The starting design is a nanobody that sits against a largely helical face of its target, a bacterial HigA family addiction module antidote protein.

Target: MMRNQMRPIHPGEILREEFVVPFGMSGNALARALHVPANRINAILNESRNLTADTALRLARFFGTTPEFWMNLQKTYELRLAEVSTGVVIQRSIKPNQPGLASPDRSSSPKRSKKVA

Starting nanobody, numbered sequentially rather than by an antibody scheme: QVQLVESGGGSVQAGGSLRLSCAASGNTSGMLLMGWFRQGPGKEREGVASITRPNGFTYYTDSVKGRFTISQDNAKNTIYLQMNSLKPEDTAMYFCAGLELLKLGPGSYELEHYWGRGTQVTVSS

Every structure here is predicted, and every outcome comes from scoring those modelled interfaces, not from measurement.

The binder's L32 and L33 (CDR1), S50 (CDR2), and A97 and L99 (CDR3) gather around target F19 and F23. Other CDR2 residues meet target F62 and the G24–M25 loop, while CDR3 extends across target E18, P22 and F69. Each step mutates the binder's baseline, the best design so far.

## Step 1: S108N

Q: Binder S108, in CDR3, has no consistent target contact. Does S108N matter?

A: It ranks worse and is dropped. Asparagine finds no steady partner either, and although binder L33 gains target F63, the contacts do not explain the decline.

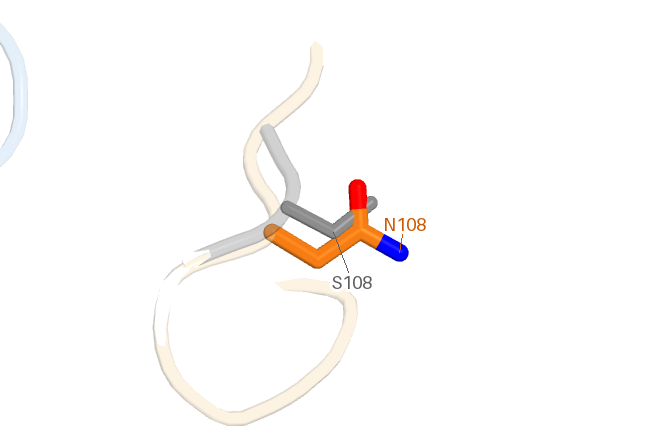
S108N, with old side chains gray and new ones orange; target residues, blue in other close-ups, are too distant to appear. Dashes in these pictures mark polar contacts in a single prediction; the text counts only contacts that most of the models share.

## Step 2: S50A

Q: Binder S50 rests against target F23. What happens when S50A removes its hydroxyl?

A: The modelled interaction gets stronger, and S50A enters the baseline. Alanine keeps the contact, and a small nonpolar group probably suits the aromatic ring better.

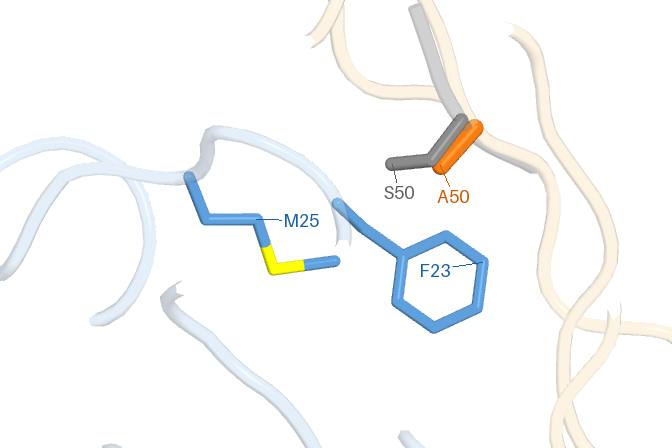
S50A beside target F23 and M25.

## Step 3: L32V+Y109R

Q: Binder L32 touches target F19, and Y109 in CDR3 touches target F69. How does L32V+Y109R fare?

A: It ranks far worse and is discarded. No reliable pose emerges. Shortening the leucine or exchanging a ring for a charge could each spoil hydrophobic packing.

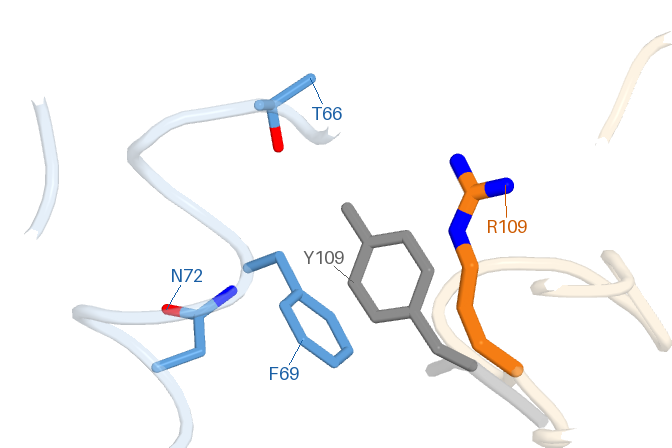
Y109R overlaid on the earlier pose, with target T66, F69 and N72.

## Step 4: L33W

Q: Binder L33 lies against target F23 and F63. What does L33W do?

A: It is predicted to be very damaging, so leucine stays. The binder cannot be placed with confidence, perhaps because tryptophan is too large for this space.

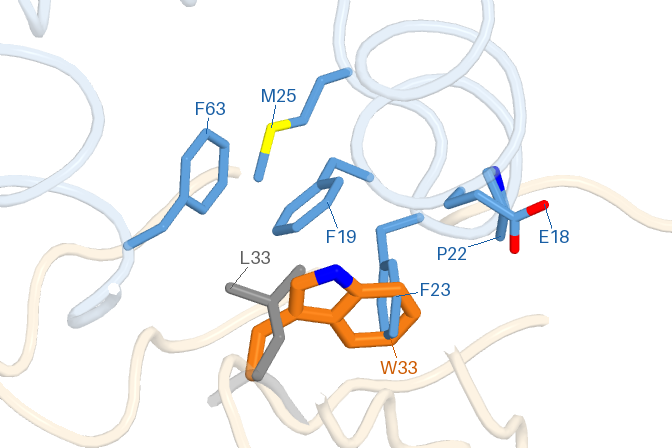
L33W overlaid on the earlier pose, near target F19, F23, M25 and F63.

## Step 5: A50Y+L99D

Q: Binder A50 meets target F23, while L99 meets target F19 and F23. What follows from A50Y+L99D?

A: The pair is far inferior by the score and is dropped. Its pose is uncertain; crowding by tyrosine and burial of aspartate's charge are both plausible causes.

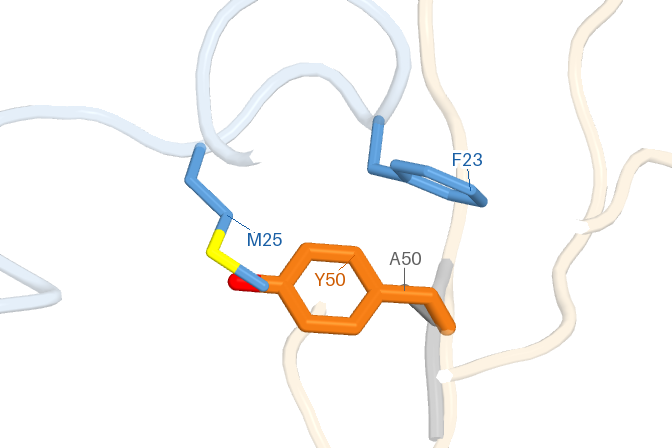
A50Y overlaid on the earlier pose, with target F23 and M25.

## Step 6: P54V+F57W

Q: In CDR2, P54 contacts target G64 and F57 contacts target F62. Where does P54V+F57W rank?

A: It ranks better, and both mutations carry forward. V54 only grazes target F63 and G64, but W57 spans target M25, A29, A33 and F62. Binder L32 also gains target T65. The broader ring probably helps, though this step cannot separate the mutations.

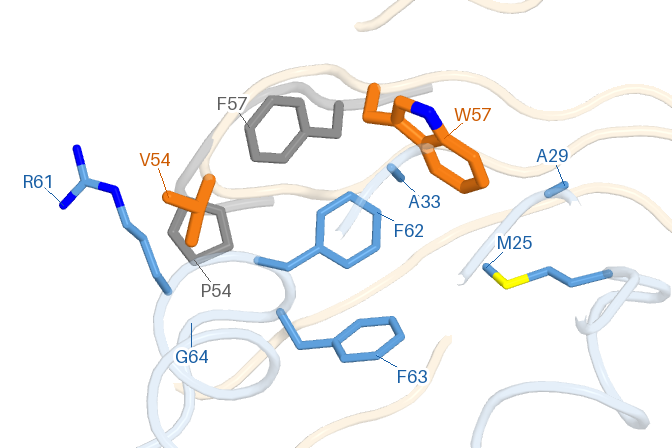
P54V+F57W with target M25, A29, A33, F62, F63 and G64.

## Step 7: G35L+G107V

Q: G35 in CDR1 brushes target F23, and G107 in CDR3 brushes target N72. What if G35L+G107V gives both side chains?

A: The modelled interaction gets much weaker, and the glycines stay. No dependable pose results. Either site may need glycine's small size or backbone freedom.

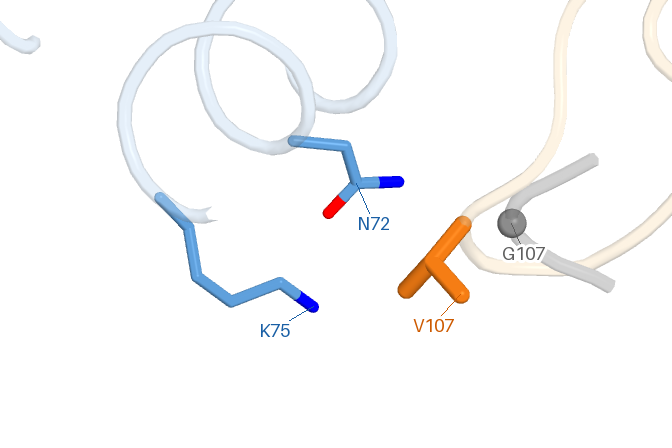
G107V overlaid on the earlier pose, with target N72 and K75.

## Step 8: E112Y

Q: E112 in CDR3 lacks a steady target partner. Does E112Y change anything?

A: It is inferior by the score and is left behind. Tyrosine makes no lasting contact, and binder L33 loses target F63, so the effect may be indirect.

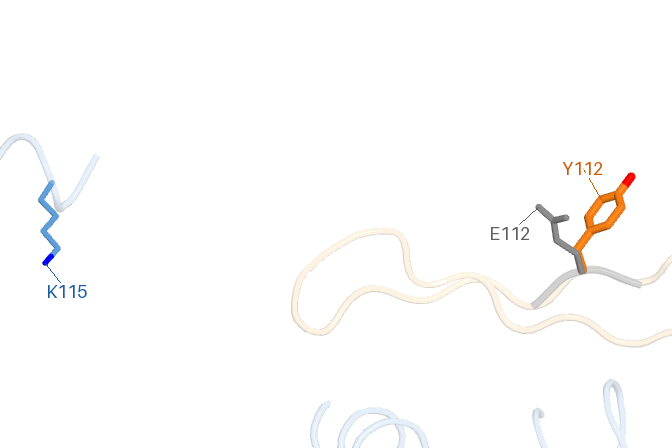
E112Y near target K115.

## Step 9: L33I+T52V

Q: Binder L33 now touches target F23, M25 and F63, and T52 in CDR2 touches target F62. What comes of L33I+T52V?

A: The pair is predicted to be advantageous and joins the baseline. Those contacts persist, while I33 adds target F19 and V52 adds target F63. Rebranching one side chain and trading a hydroxyl for a methyl on the other plausibly improves hydrophobic fit with little change in bulk; their separate shares are unknown.

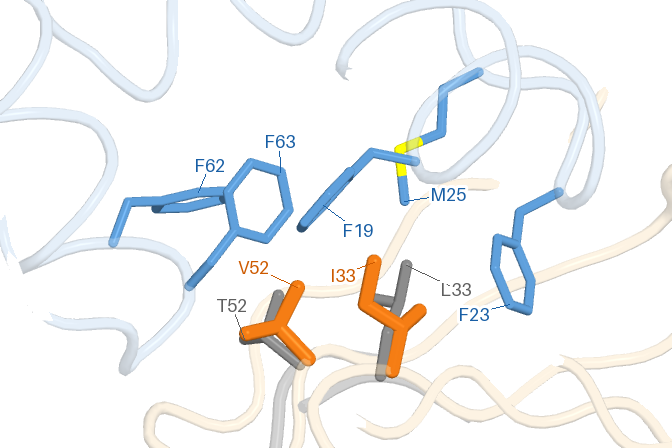
L33I+T52V among target F19, F23, M25, F62 and F63.

## Step 10: N55V+L99R

Q: N55 in CDR2 hydrogen-bonds to the backbone of target F62, and binder L99 leans on target F19 and F23. How does N55V+L99R compare?

A: It ranks far worse and is rejected. V55 touches target F62 without the hydrogen bond. R99 loses target F19 but forms a salt bridge and a backbone hydrogen bond with target E18. Binder H113 loses its own bond to that backbone and its packing against target E18 and P22. Arginine may simply displace an existing partner.

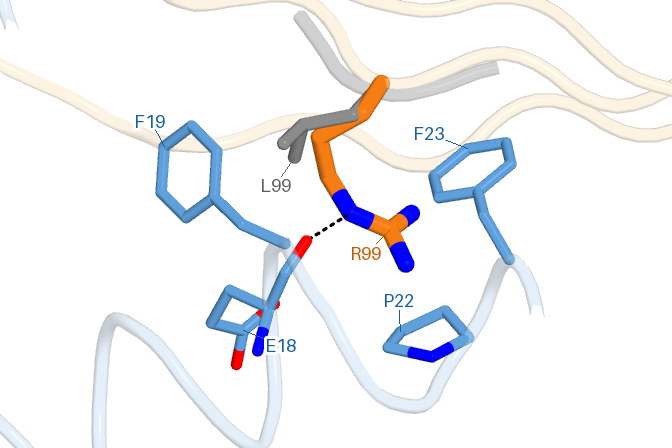
L99R with target E18, F19, P22 and F23.

## Step 11: W57V+Y109F

Q: Binder W57 covers target M25, A29, A33 and F62; Y109 hydrogen-bonds to target T66 and touches target F69. What does W57V+Y109F bring?

A: The modelled interaction gets weaker, so the baseline holds. V57 keeps only target F62, and binder Y59 loses target G24 and A29. F109 gives up target T66 but adds target E68 and the target's C-terminal tail, apparently too little to compensate.

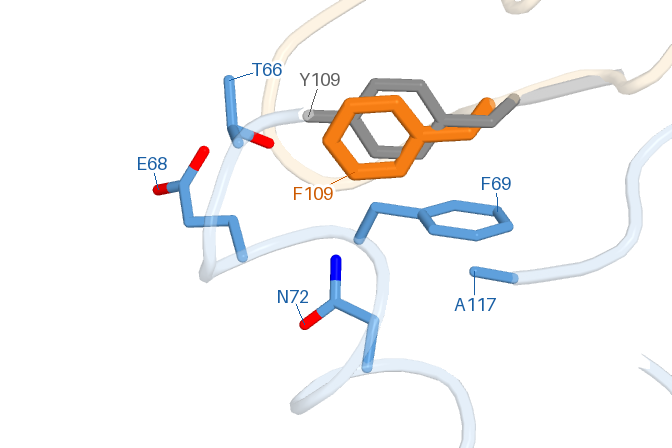
Y109F with target T66, E68, F69, N72 and A117.

## Step 12: L99S

Q: Binder L99 bridges target F19 and F23. What does L99S do alone?

A: It is predicted to be highly damaging, and leucine remains. Serine holds no steady contact, and binder H113 loses target P22 and its bond to the target E18 backbone. Leucine seems both to cover the rings and to support neighbouring contacts.

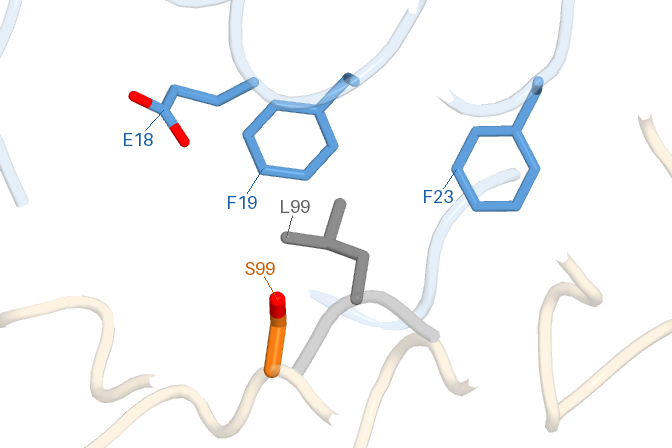
L99S beside target E18, F19 and F23.

## Step 13: V52I+L99V

Q: Binder V52 meets target F62 and F63, and L99 meets target F19 and F23. Where does the all-aliphatic V52I+L99V land?

A: It is far inferior by the score and is set aside. I52 keeps both partners, but V99 loses target F19, and binder I33 loses target M25. Valine probably lacks the reach, though crowding by I52 may contribute.

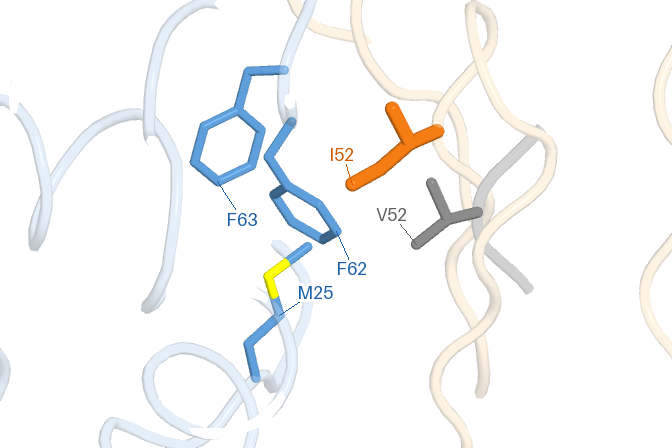
V52I with target M25, F62 and F63.

## Step 14: A50L+L101D

Q: Binder A50 touches target F23, and L101 in CDR3 rests on target T65 and F69. What about A50L+L101D?

A: The modelled interaction gets far weaker, and neither is kept. L50 adds target M25, but the pose shifts, D101 only skims target F69, and binder Y59 loses its bond to target G24. Extra bulk, charge on a nonpolar patch, or both may be responsible.

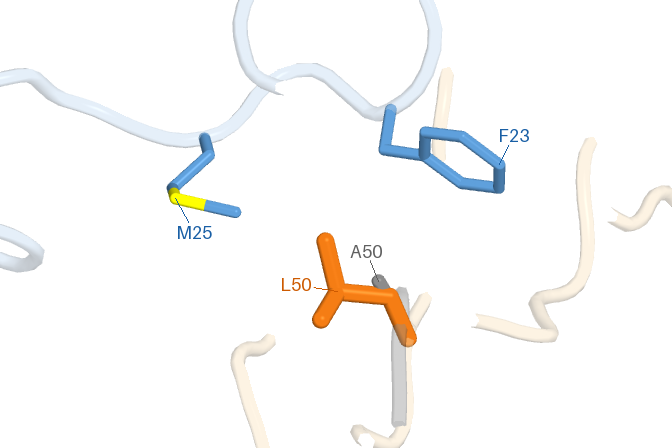
A50L beside target F23 and M25.

## Step 15: G98D+L99R

Q: G98 in CDR3 grazes target F23, while neighbouring L99 contacts target F19 and F23. How do the opposite charges of G98D+L99R fare?

A: They rank far worse and are discarded. D98 hardly engages the target. R99 again trades target F19 for a salt bridge to target E18, whose backbone bond with binder H113 disappears. Charge pairing seems a poor substitute for leucine's packing.

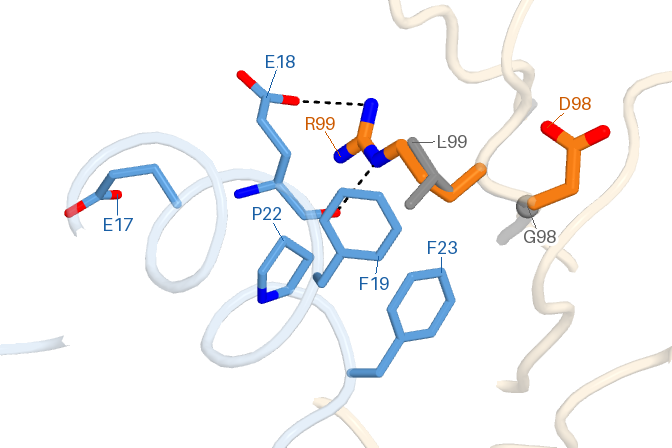
G98D+L99R with target E17, E18, F19, P22 and F23.

## Step 16: W57V+S108R

Q: Binder W57 spans target M25, A29, A33 and F62, while S108 has no regular partner. What results from W57V+S108R?

A: It is predicted to be damaging, leaving the baseline unchanged. R108 finds no steady contact, V57 retains only target F62, and binder Y59 again loses target G24. The resemblance to step 11 points toward W57V, without isolating it.

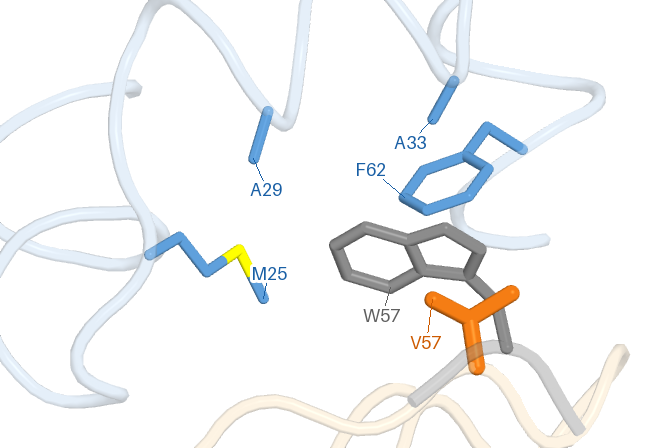
W57V with target M25, A29, A33 and F62.

## Step 17: Y59I+Y109F

Q: Y59 in CDR2 hydrogen-bonds to the target G24 backbone and touches target G24, M25 and A29; binder Y109 engages target T66 and F69. What does Y59I+Y109F do?

A: It is predicted to be tolerated, ranking about level, and the baseline stays. I59 keeps only target M25, and F109 touches target E68 and F69. Both hydrogen bonds vanish, so they may be dispensable or offset by new packing, including that of binder V54 and N55.

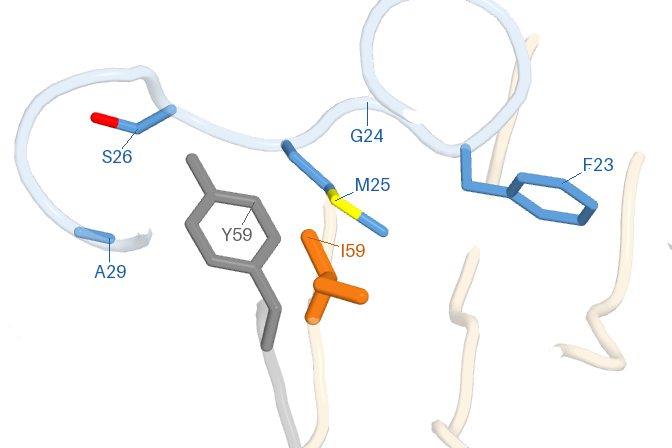
Y59I near target G24, M25 and A29.

## Step 18: W57Y

Q: Binder W57 lies across target M25, A29, A33 and F62. How does another aromatic, W57Y, compare?

A: It ranks worse, so tryptophan stays. Tyrosine holds target A33 and F62 but misses the other two, suggesting that ring breadth matters beyond aromatic character.

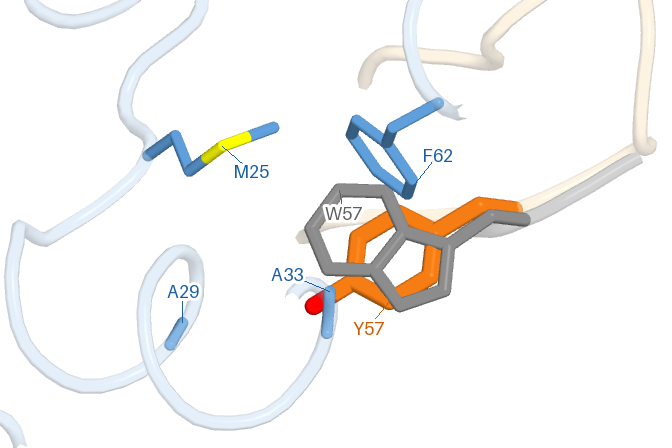
W57Y with target M25, A29, A33 and F62.

## What this target wants

The best design carries L33I+S50A+T52V+P54V+F57W. It ranks far better than the start, and its interface is predicted with confidence.

Final sequence: QVQLVESGGGSVQAGGSLRLSCAASGNTSGMLIMGWFRQGPGKEREGVAAIVRVNGWTYYTDSVKGRFTISQDNAKNTIYLQMNSLKPEDTAMYFCAGLELLKLGPGSYELEHYWGRGTQVTVSS

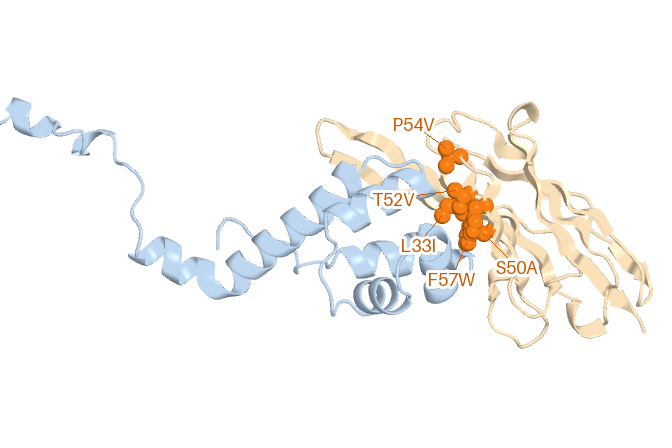
The final complex, with the target pale blue, the binder pale orange and side chains changed from the start as orange spheres.

The predictions favor closely sized nonpolar side chains over target F19, F23, F62, F63 and F69. On the binder, that means leucine at 99, alanine at 50, broad tryptophan at 57, and isoleucine at 33 together with valine at 52. Binder L32, L101, Y109 and L111 extend the packing, while N55 and H113 hydrogen-bond to target F62 and E18, respectively. The hydrogen bonds from binder Y59 and Y109 appear more negotiable.

The predictions disfavor tryptophan at binder position 33 and smaller residues at 57. Paired mutations also caution against bulk at 50, charge at 101, and replacing G35 and G107. Even positions without steady contacts, such as 108 and 112, can carry a cost. Above all, the predictions favor keeping binder L99, since every variant with a shorter, polar or charged residue there ranks far worse.